# Designing a minibinder against a Nocardia cyclase

The target is a cyclase from Nocardia, possibly a single domain of it.

Target sequence: MTVQVAGDAPGSAASGSAVAITLTPAQESVPGSSNGFTVNNIHDLKVVTPDPTNATVTSASLSGGTVAGTVDTSGGVVTMSVPGPIAGGSTFTLPAETINTTAGTSGSITTTYAGTSYSDPGMTLTSNVQGPLGPLDVPISCYPSPAPTFTTTTIGG

Starting binder sequence: MKLSLKGVTVELKDGVIYVTVTGGKKKDVLKNIKGLITDIALIFYANDEEKAQNIFKQLKEFKLELDDDEDIDDLDKIIKFKN

The predicted pose of the binder on its target:
């Protein structure tokens, strides 16, 4: 699954000022089949955004999209969770994620998605596939390659 | 990784698929072996279509030679994954 994301943030901000960053995913499709087996649905999607560099996260929220989700800001990451189910062969749009921050003292505030490999993923989900012995839950791990930079805000002081 | 159904256990360990059979009719055992190996490939190689399809190709060639009239007891068979 390839997720296109539009980032919106100020180009510059004063040290210690409030900076809101919005990441807006584009519409995605769930394949109707995988490896020749019907995909019934996907569920339990998680997308991990590391805390932006040189900033402190104060809150996060979700808006829009076609599927319901929640967001958690603990642990040095911002995690979006979407329970689903989302039907195989359908389209969906994840909610836009707004991350509210306080700018640090210097440098640049940058945003990306987590993940460096299938064993260190930034996105996980479960695909329910109609296997030969009945429905089968298949864990899916995804990571961005190359690592994206969605926004850059230069801290001026 | 280990999956079991009705006297058939299939385990993927270090790139080798192991099959253990503790009982069952020949036709049911073969169906369950092929089905469990398919499920393991779907799970383990979800992000690797080439390896998944290689296992499916080996399954098409897989044959289990047993006596026509016997229930299967304590059968171990190794199916090796090939790149």
């Amino acid at each position: 699954m390839t997720v296109q994301v539009a980032g919106d943030a100020p180009g510059s901000a004063a040290s210690g000022s409030a900076v809101a960053i919005t990441l807006t995913p584009a519409q995605e499709s769930v394949p109707g089949s995988s490896n020749g087996f019907t995909v019934n649905n996907i569920h339990d999607l998680k997308v991990v955004t590391p805390d932006p560099t040189n900033a402190t996260v104060t809150s996060a929220s979700l808006s829009g999209g076609t599927v319901a989700g929640t967001v958690d800001t603990s642990g040095g990451v911002v995690t979006m969770s979407v329970p689903g189910p989302i039907a195989g062969g359908s389209t969906f749009t994840l909610p836009a994620e707004t991350i509210n921050t306080t700018a640090g003292t210097s440098g640049s505030i940058t945003t990306t998605y987590a993940g460096t490999s299938y064993s260190d993923p930034g996105m996980t989900l479960t695909s329910n596939v109609q296997g030969p012995l009945g429905p089968l839950d298949v864990p899916i791990s995804c990571y961005p390659s190359p690592a994206p930079t969605f926004t850059t805000t230069t801290i001026g002081g | 990784m280990k999956l079991s159904l009705k006297g058939v256990t299939v385990e993927l360990k270090d790139g080798v698929i192991y099959v253990t059979v503790t009982g069952g009719k020949k036709k049911d055992v073969l169906k369950n072996i092929k089905g469990l190996i398919t499920d393991i490939a779907l799970i383990f190689y979800a992000n690797d279509e080439e390896k998944a399809q290689n296992i499916f190709k080996q399954l098409k060639e897989f044959k289990l030679e047993l006596d026509d009239d016997e229930d299967i007891d304590d059968l171990d068979k190794i199916i090796k994954f090939k790149n």

All structures and binding effects here are model predictions, and experiments might show something different.

## Design 1

Does the binder gain or lose from glutamate in place of Asn32, serine in place of Asp39 and histidine in place of Asn47?

Prediction: It loses heavily. In the starting design, Asp39 rests against the target's Leu136, Asn47 meets its Tyr118, and Asn32 grazes its Leu133. The variant cannot be placed reliably on the target, so its contacts are unknown. Shortening residue 39 or enlarging residue 47 may spoil the fit.

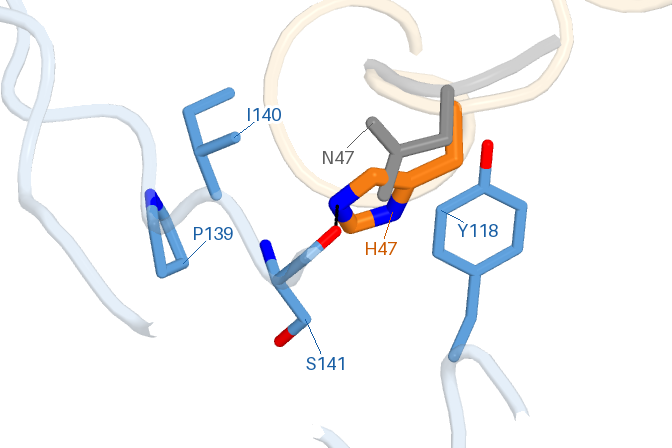
Histidine in place of Asn47 beside the target's Tyr118 and Ile140, with the old side chain gray, the new one orange and target residues blue. Throughout, dashed lines are the polar contacts of just the one model drawn; the discussion ignores those that don't recur across predictions.

## Design 2

Would serine in place of Gly35, methionine in place of Gln53 and tyrosine in place of Phe56 be an upgrade?

Prediction: No, a large downgrade. On the binder's second helix, Phe56 lies against the target's Asn35 and Phe37, and Gln53 skims the same asparagine. Gly35, on the first helix, brushes the target's Pro132 and Leu133. No dependable binding arrangement emerges, perhaps because a hydroxyl is unwelcome at position 35 or 56.

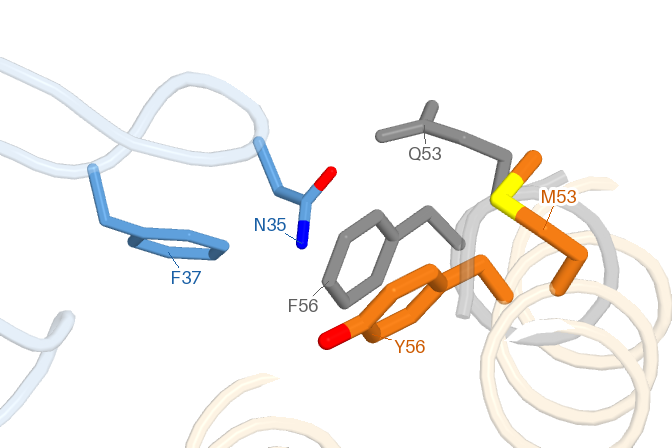
Tyrosine in place of Phe56 and methionine in place of Gln53, with the target's Asn35 and Phe37.

## Design 3

Do serine in place of Lys31, lysine in place of Glu49 and isoleucine in place of Phe56 raise binding?

Prediction: They don't; they lower it sharply. Lys31 and Glu49 only graze the target, at Leu133 and Asn35 respectively, so Phe56 has the most contact to lose. The complex is again uncertain. Branched isoleucine may stand in poorly for a flat ring against the target's Phe37, though the substitutions cannot be separated.

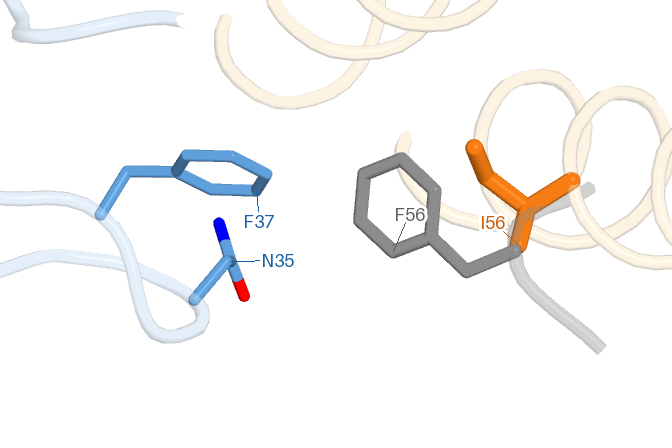
Isoleucine in place of Phe56, with the target's Asn35 and Phe37.

## Design 4

Do alanine in place of Gly35 and asparagine in place of Gln53 hurt or help?

Prediction: They hurt, and the binder's position becomes doubtful. Both original residues touch the target only lightly. Even a methyl group might disturb the approach to the target's Pro132 and Leu133, or asparagine might be too short to reach its Asn35.

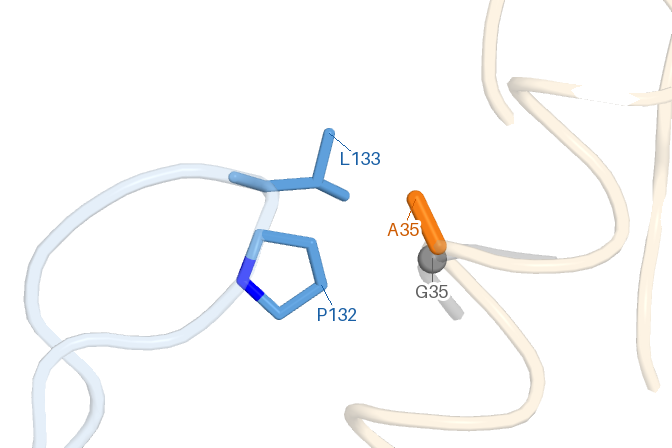
Alanine in place of Gly35, with the target's Pro132 and Leu133.

## Design 5

Suppose someone swapped in leucine in place of Asn47 and serine in place of Gln53. Would binding improve?

Prediction: No, it falls steeply. No trustworthy complex results. The binder's loop loses the amide that met the target's Tyr118, and its second helix loses the one near the target's Asn35. Either site may prefer that polar group.

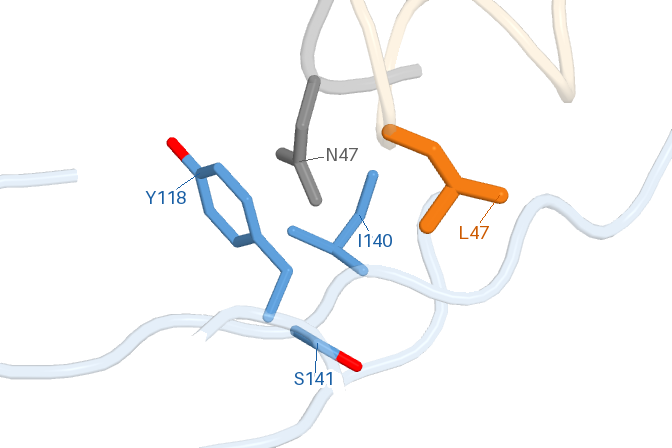
Leucine in place of Asn47, laid onto the earlier design's pose, with the target's Tyr118, Ile140 and Ser141.

## Design 6

Is binding raised by tyrosine in place of Leu5 and aspartate in place of Glu49?

Prediction: It isn't; binding is about flat. On the binder's first strand, tyrosine covers the target's Leu133 as leucine did, and aspartate keeps the faint touch on the target's Asn35. Both positions seem tolerant, and the starting design remains the running best.

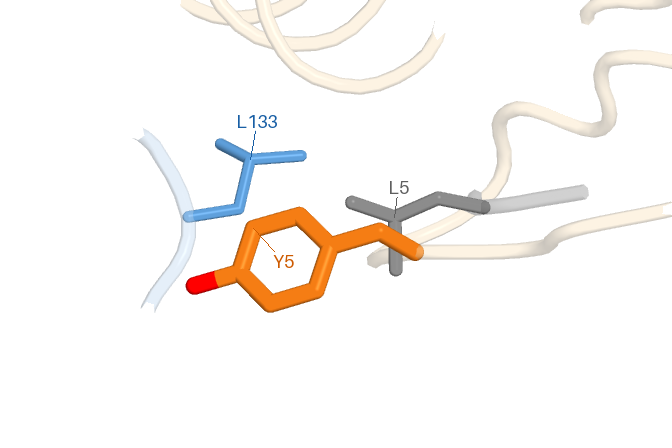
Tyrosine in place of Leu5, with the target's Leu133.

## Design 7

Do arginine in place of Leu3 and tyrosine in place of Leu5 hurt or help?

Prediction: They help. Tyr5 keeps the contact with the target's Leu133, while Arg3 just reaches its Leu136, where Leu3 made no lasting contact. The binder's Leu42 also settles against the target's Asn35. Design 6 hints that arginine's longer reach matters more than the tyrosine, but neither is tested alone. Both enter the running best.

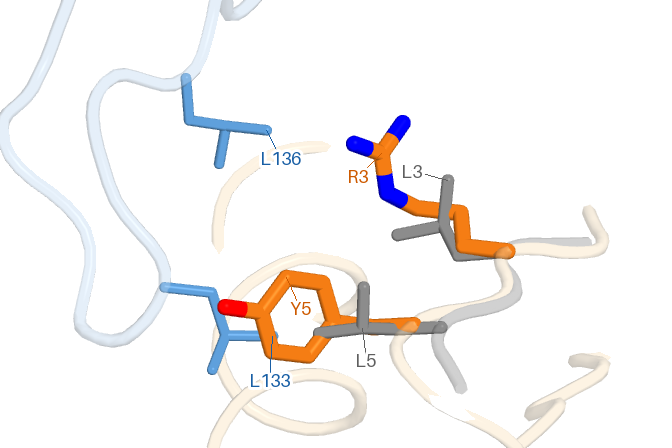
Tyrosine in place of Leu5 and arginine in place of Leu3, with the target's Leu133 and Leu136.

## Design 8

Would proline in place of Glu49, glutamate in place of Asp71 and valine in place of Lys82 be an upgrade?

Prediction: No, more of a wash. Pro49 grazes the target's Asn35 as glutamate did, suggesting that charge is dispensable here. Loop positions 71 and 82 stay off the interface. None of these is kept.

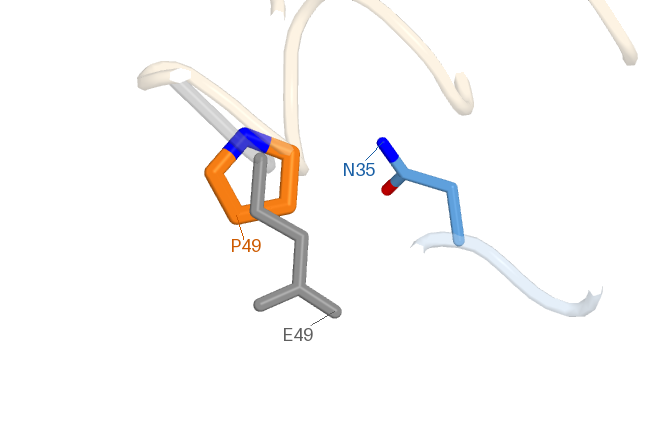
Proline in place of Glu49, with the target's Asn35.

## Design 9

Do glutamate in place of Leu30 and proline in place of Asp67 raise binding?

Prediction: They do. Neither position holds a contact with the target before or after, so contacts do not explain the gain. Glutamate may suit the first helix, or proline may stiffen its loop. Both join the running best.

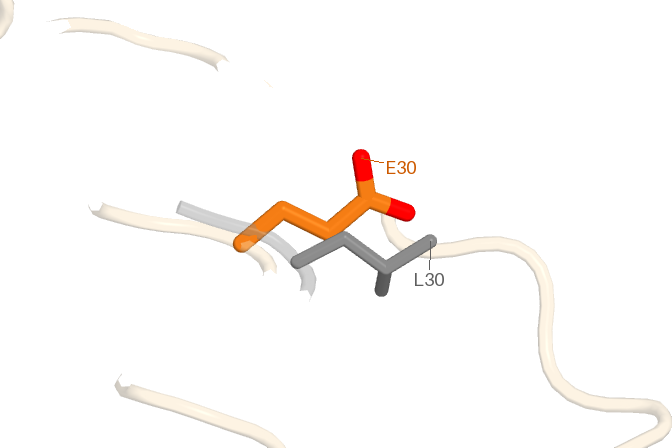
Glutamate in place of Leu30, with no target residue close enough to draw.

## Design 10

Do methionine in place of Arg3 and lysine in place of Gln53 hurt or help?

Prediction: They hurt. Met3 brushes the target's Leu136 much as arginine did. In the running best, however, Gln53 forms a hydrogen bond to the backbone of the target's Asn35, and lysine makes only a glancing contact. That lost bond is the likelier cause.

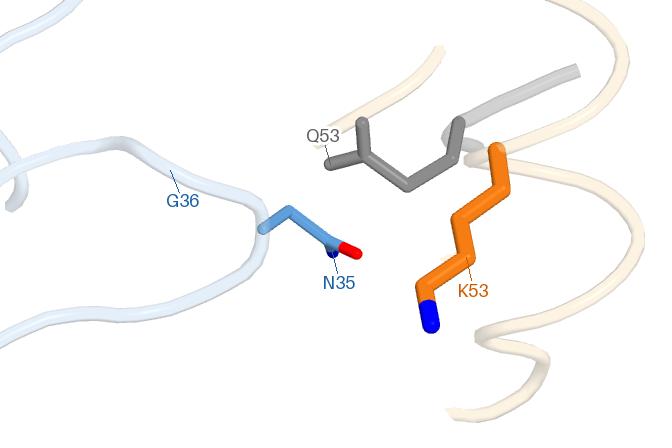
Lysine in place of Gln53, with the target's Asn35 and Gly36.

## Design 11

Suppose someone swapped in serine in place of Thr20 and valine in place of Phe44. Would that be an upgrade?

Prediction: No, it makes little difference. Position 20, on the third strand, and position 44, on the first helix, do not engage the target with either side chain. The running best stands.

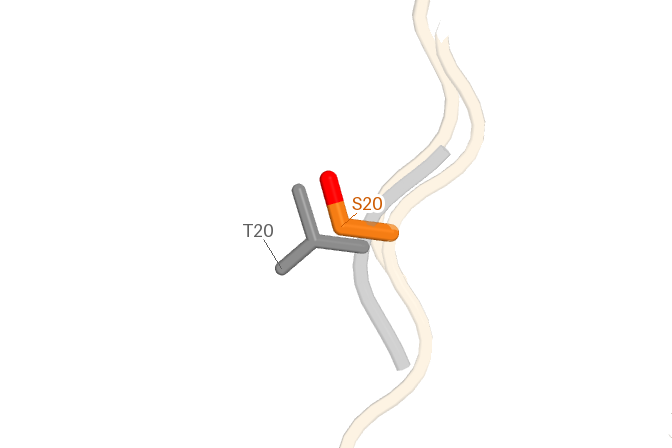
Serine in place of Thr20, with no target residue close enough to draw.

## Design 12

Do valine in place of Thr38 and isoleucine in place of Glu49 raise binding?

Prediction: They don't; they lower it. Val38 still meets the target's Phe37 and Pro132, and Ile49 takes over Glu49's now closer contact with its Asn35. Yet the binder's Leu42 leaves that asparagine, and Gln53 loses its hydrogen bond. These greasier side chains may shift how the helices sit.

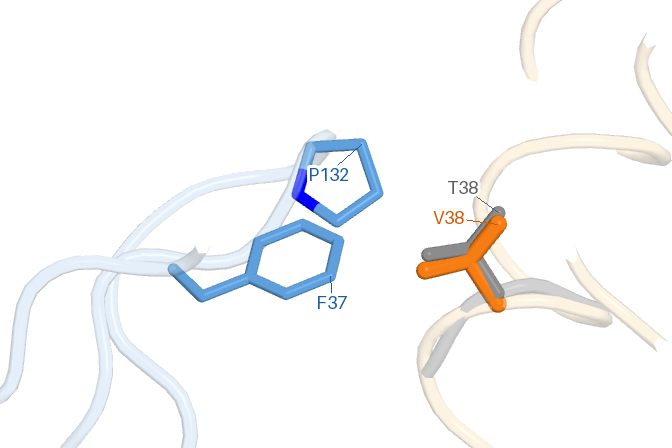
Valine in place of Thr38, with the target's Phe37 and Pro132.

## Design 13

Do serine in place of Tyr5 and glutamate in place of Leu42 hurt or help?

Prediction: They hurt badly, leaving no reliable placement. Tyr5 covers the target's Leu133, and Leu42 nestles among its Asn35, Phe37 and Leu136. Serine offers little covering surface, and glutamate would bury a charge in a mostly oily patch. Either could account for the loss.

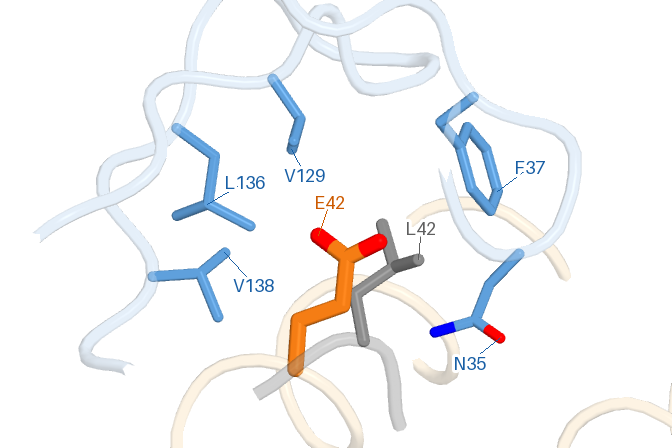
Glutamate in place of Leu42, with the target's Asn35, Phe37, Val129, Leu136 and Val138.

## Design 14

Would leucine in place of Ile43 and aspartate in place of Ala46 be an upgrade?

Prediction: No, a large downgrade. Leu43 keeps the target's Leu136 and adds its Val138. Asp46 presses on the target's Ile140, where alanine skimmed Val138, Pro139 and Ile140. Despite the closer packing, Gln53's hydrogen bond disappears. That loss, or a charge against the nonpolar strand, may outweigh the new contacts.

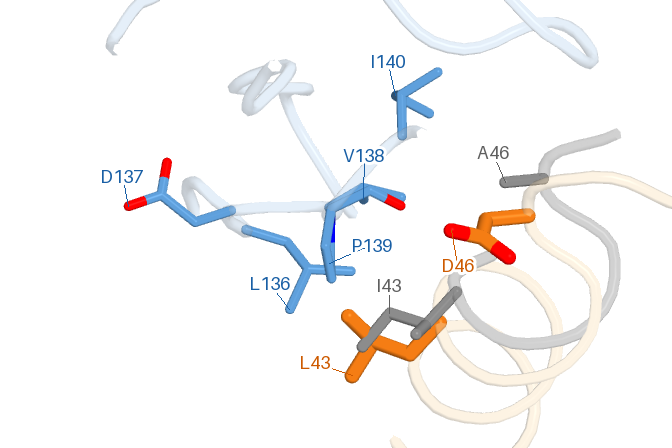
Leucine in place of Ile43 and aspartate in place of Ala46, with the target's strand from Leu136 to Ile140.

## Design 15

Do leucine in place of Ile17, valine in place of Phe44 and valine in place of Lys82 raise binding?

Prediction: They do. All three lie off the interface, so contacts offer no explanation. Each valine appeared earlier in a neutral design, which points tentatively to Leu17 on the third strand, or to the combination. All three pass into the running best.

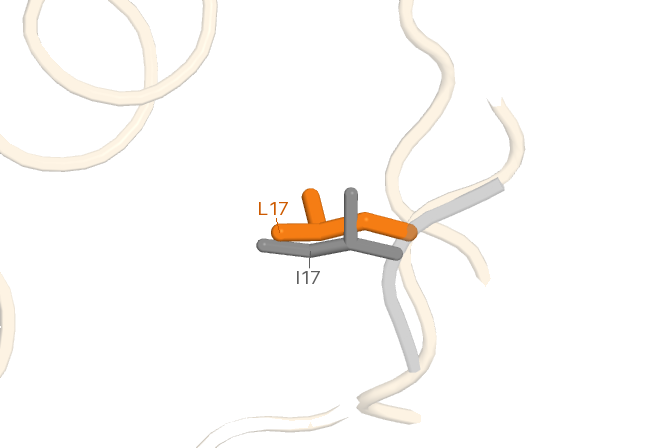
Leucine in place of Ile17, with no target residue close enough to draw.

## Design 16

Do tyrosine in place of Gly35 and glutamine in place of Glu49 hurt or help?

Prediction: They hurt a great deal. Tyr35 lies firmly against the target's Pro132 and Leu133, but Gln49 loosens from the target's Asn35 and Leu42 loses touch with it. Every replacement of Gly35 has fared worse, always alongside other substitutions, so any side chain here may nudge the helix out of position.

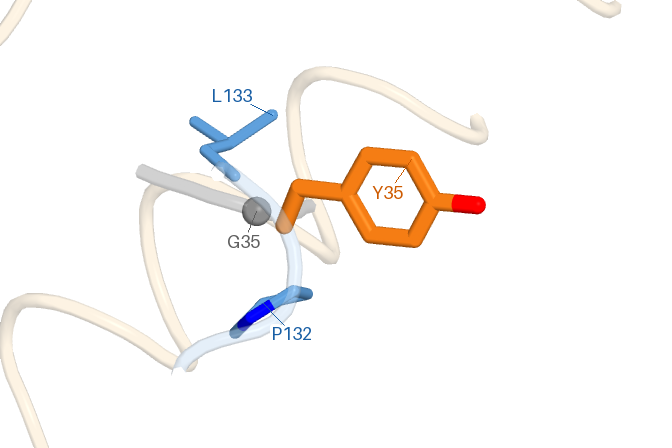
Tyrosine in place of Gly35, with the target's Pro132 and Leu133.

## What this target wants

Design 15 is the overall best, with a confidently modelled interface and far better predicted binding than the start. It carries Arg3, Tyr5, Leu17, Glu30, Val44, Pro67 and Val82.

Final binder sequence: MKRSYKGVTVELKDGVLYVTVTGGKKKDVEKNIKGLITDIALIVYANDEEKAQNIFKQLKEFKLELPDDEDIDDLDKIIKFVN

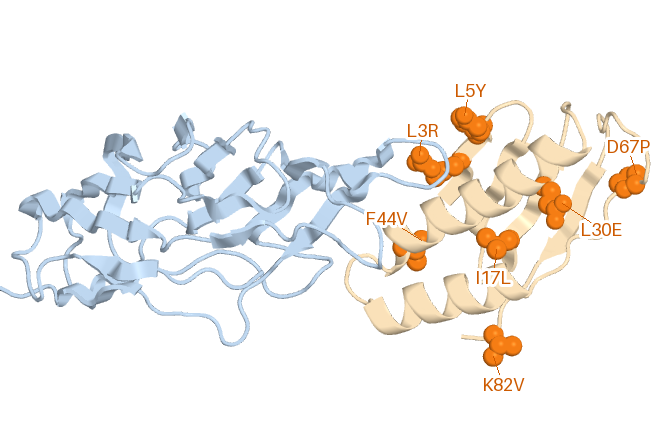
The final complex, with the target pale blue, the binder pale orange and side chains that differ from the start as orange spheres.

The predictions favor nonpolar cover for the target's oily patch. The binder's Tyr5 (or leucine) and Leu36 meet Leu133, while its Leu42 and Ile43, helped by Asp39, meet Leu136. The target's Phe37 is held by Thr38, Leu42 and the ring of Phe56.

At the edges, they favor the binder's polar amides: Asn47 against the target's Tyr118, and Gln53 bonding to the backbone of its Asn35. The binder's Glu49 also meets that asparagine but seems more replaceable. Off-interface substitutions can improve predicted binding too.

Since substitutions came in groups, the cautions are inferences. The predictions favor keeping the binder's Gly35 and Phe56, avoiding negative charge at positions 42 and 46, and passing up extra packing that comes at the cost of contacts with the target's Asn35.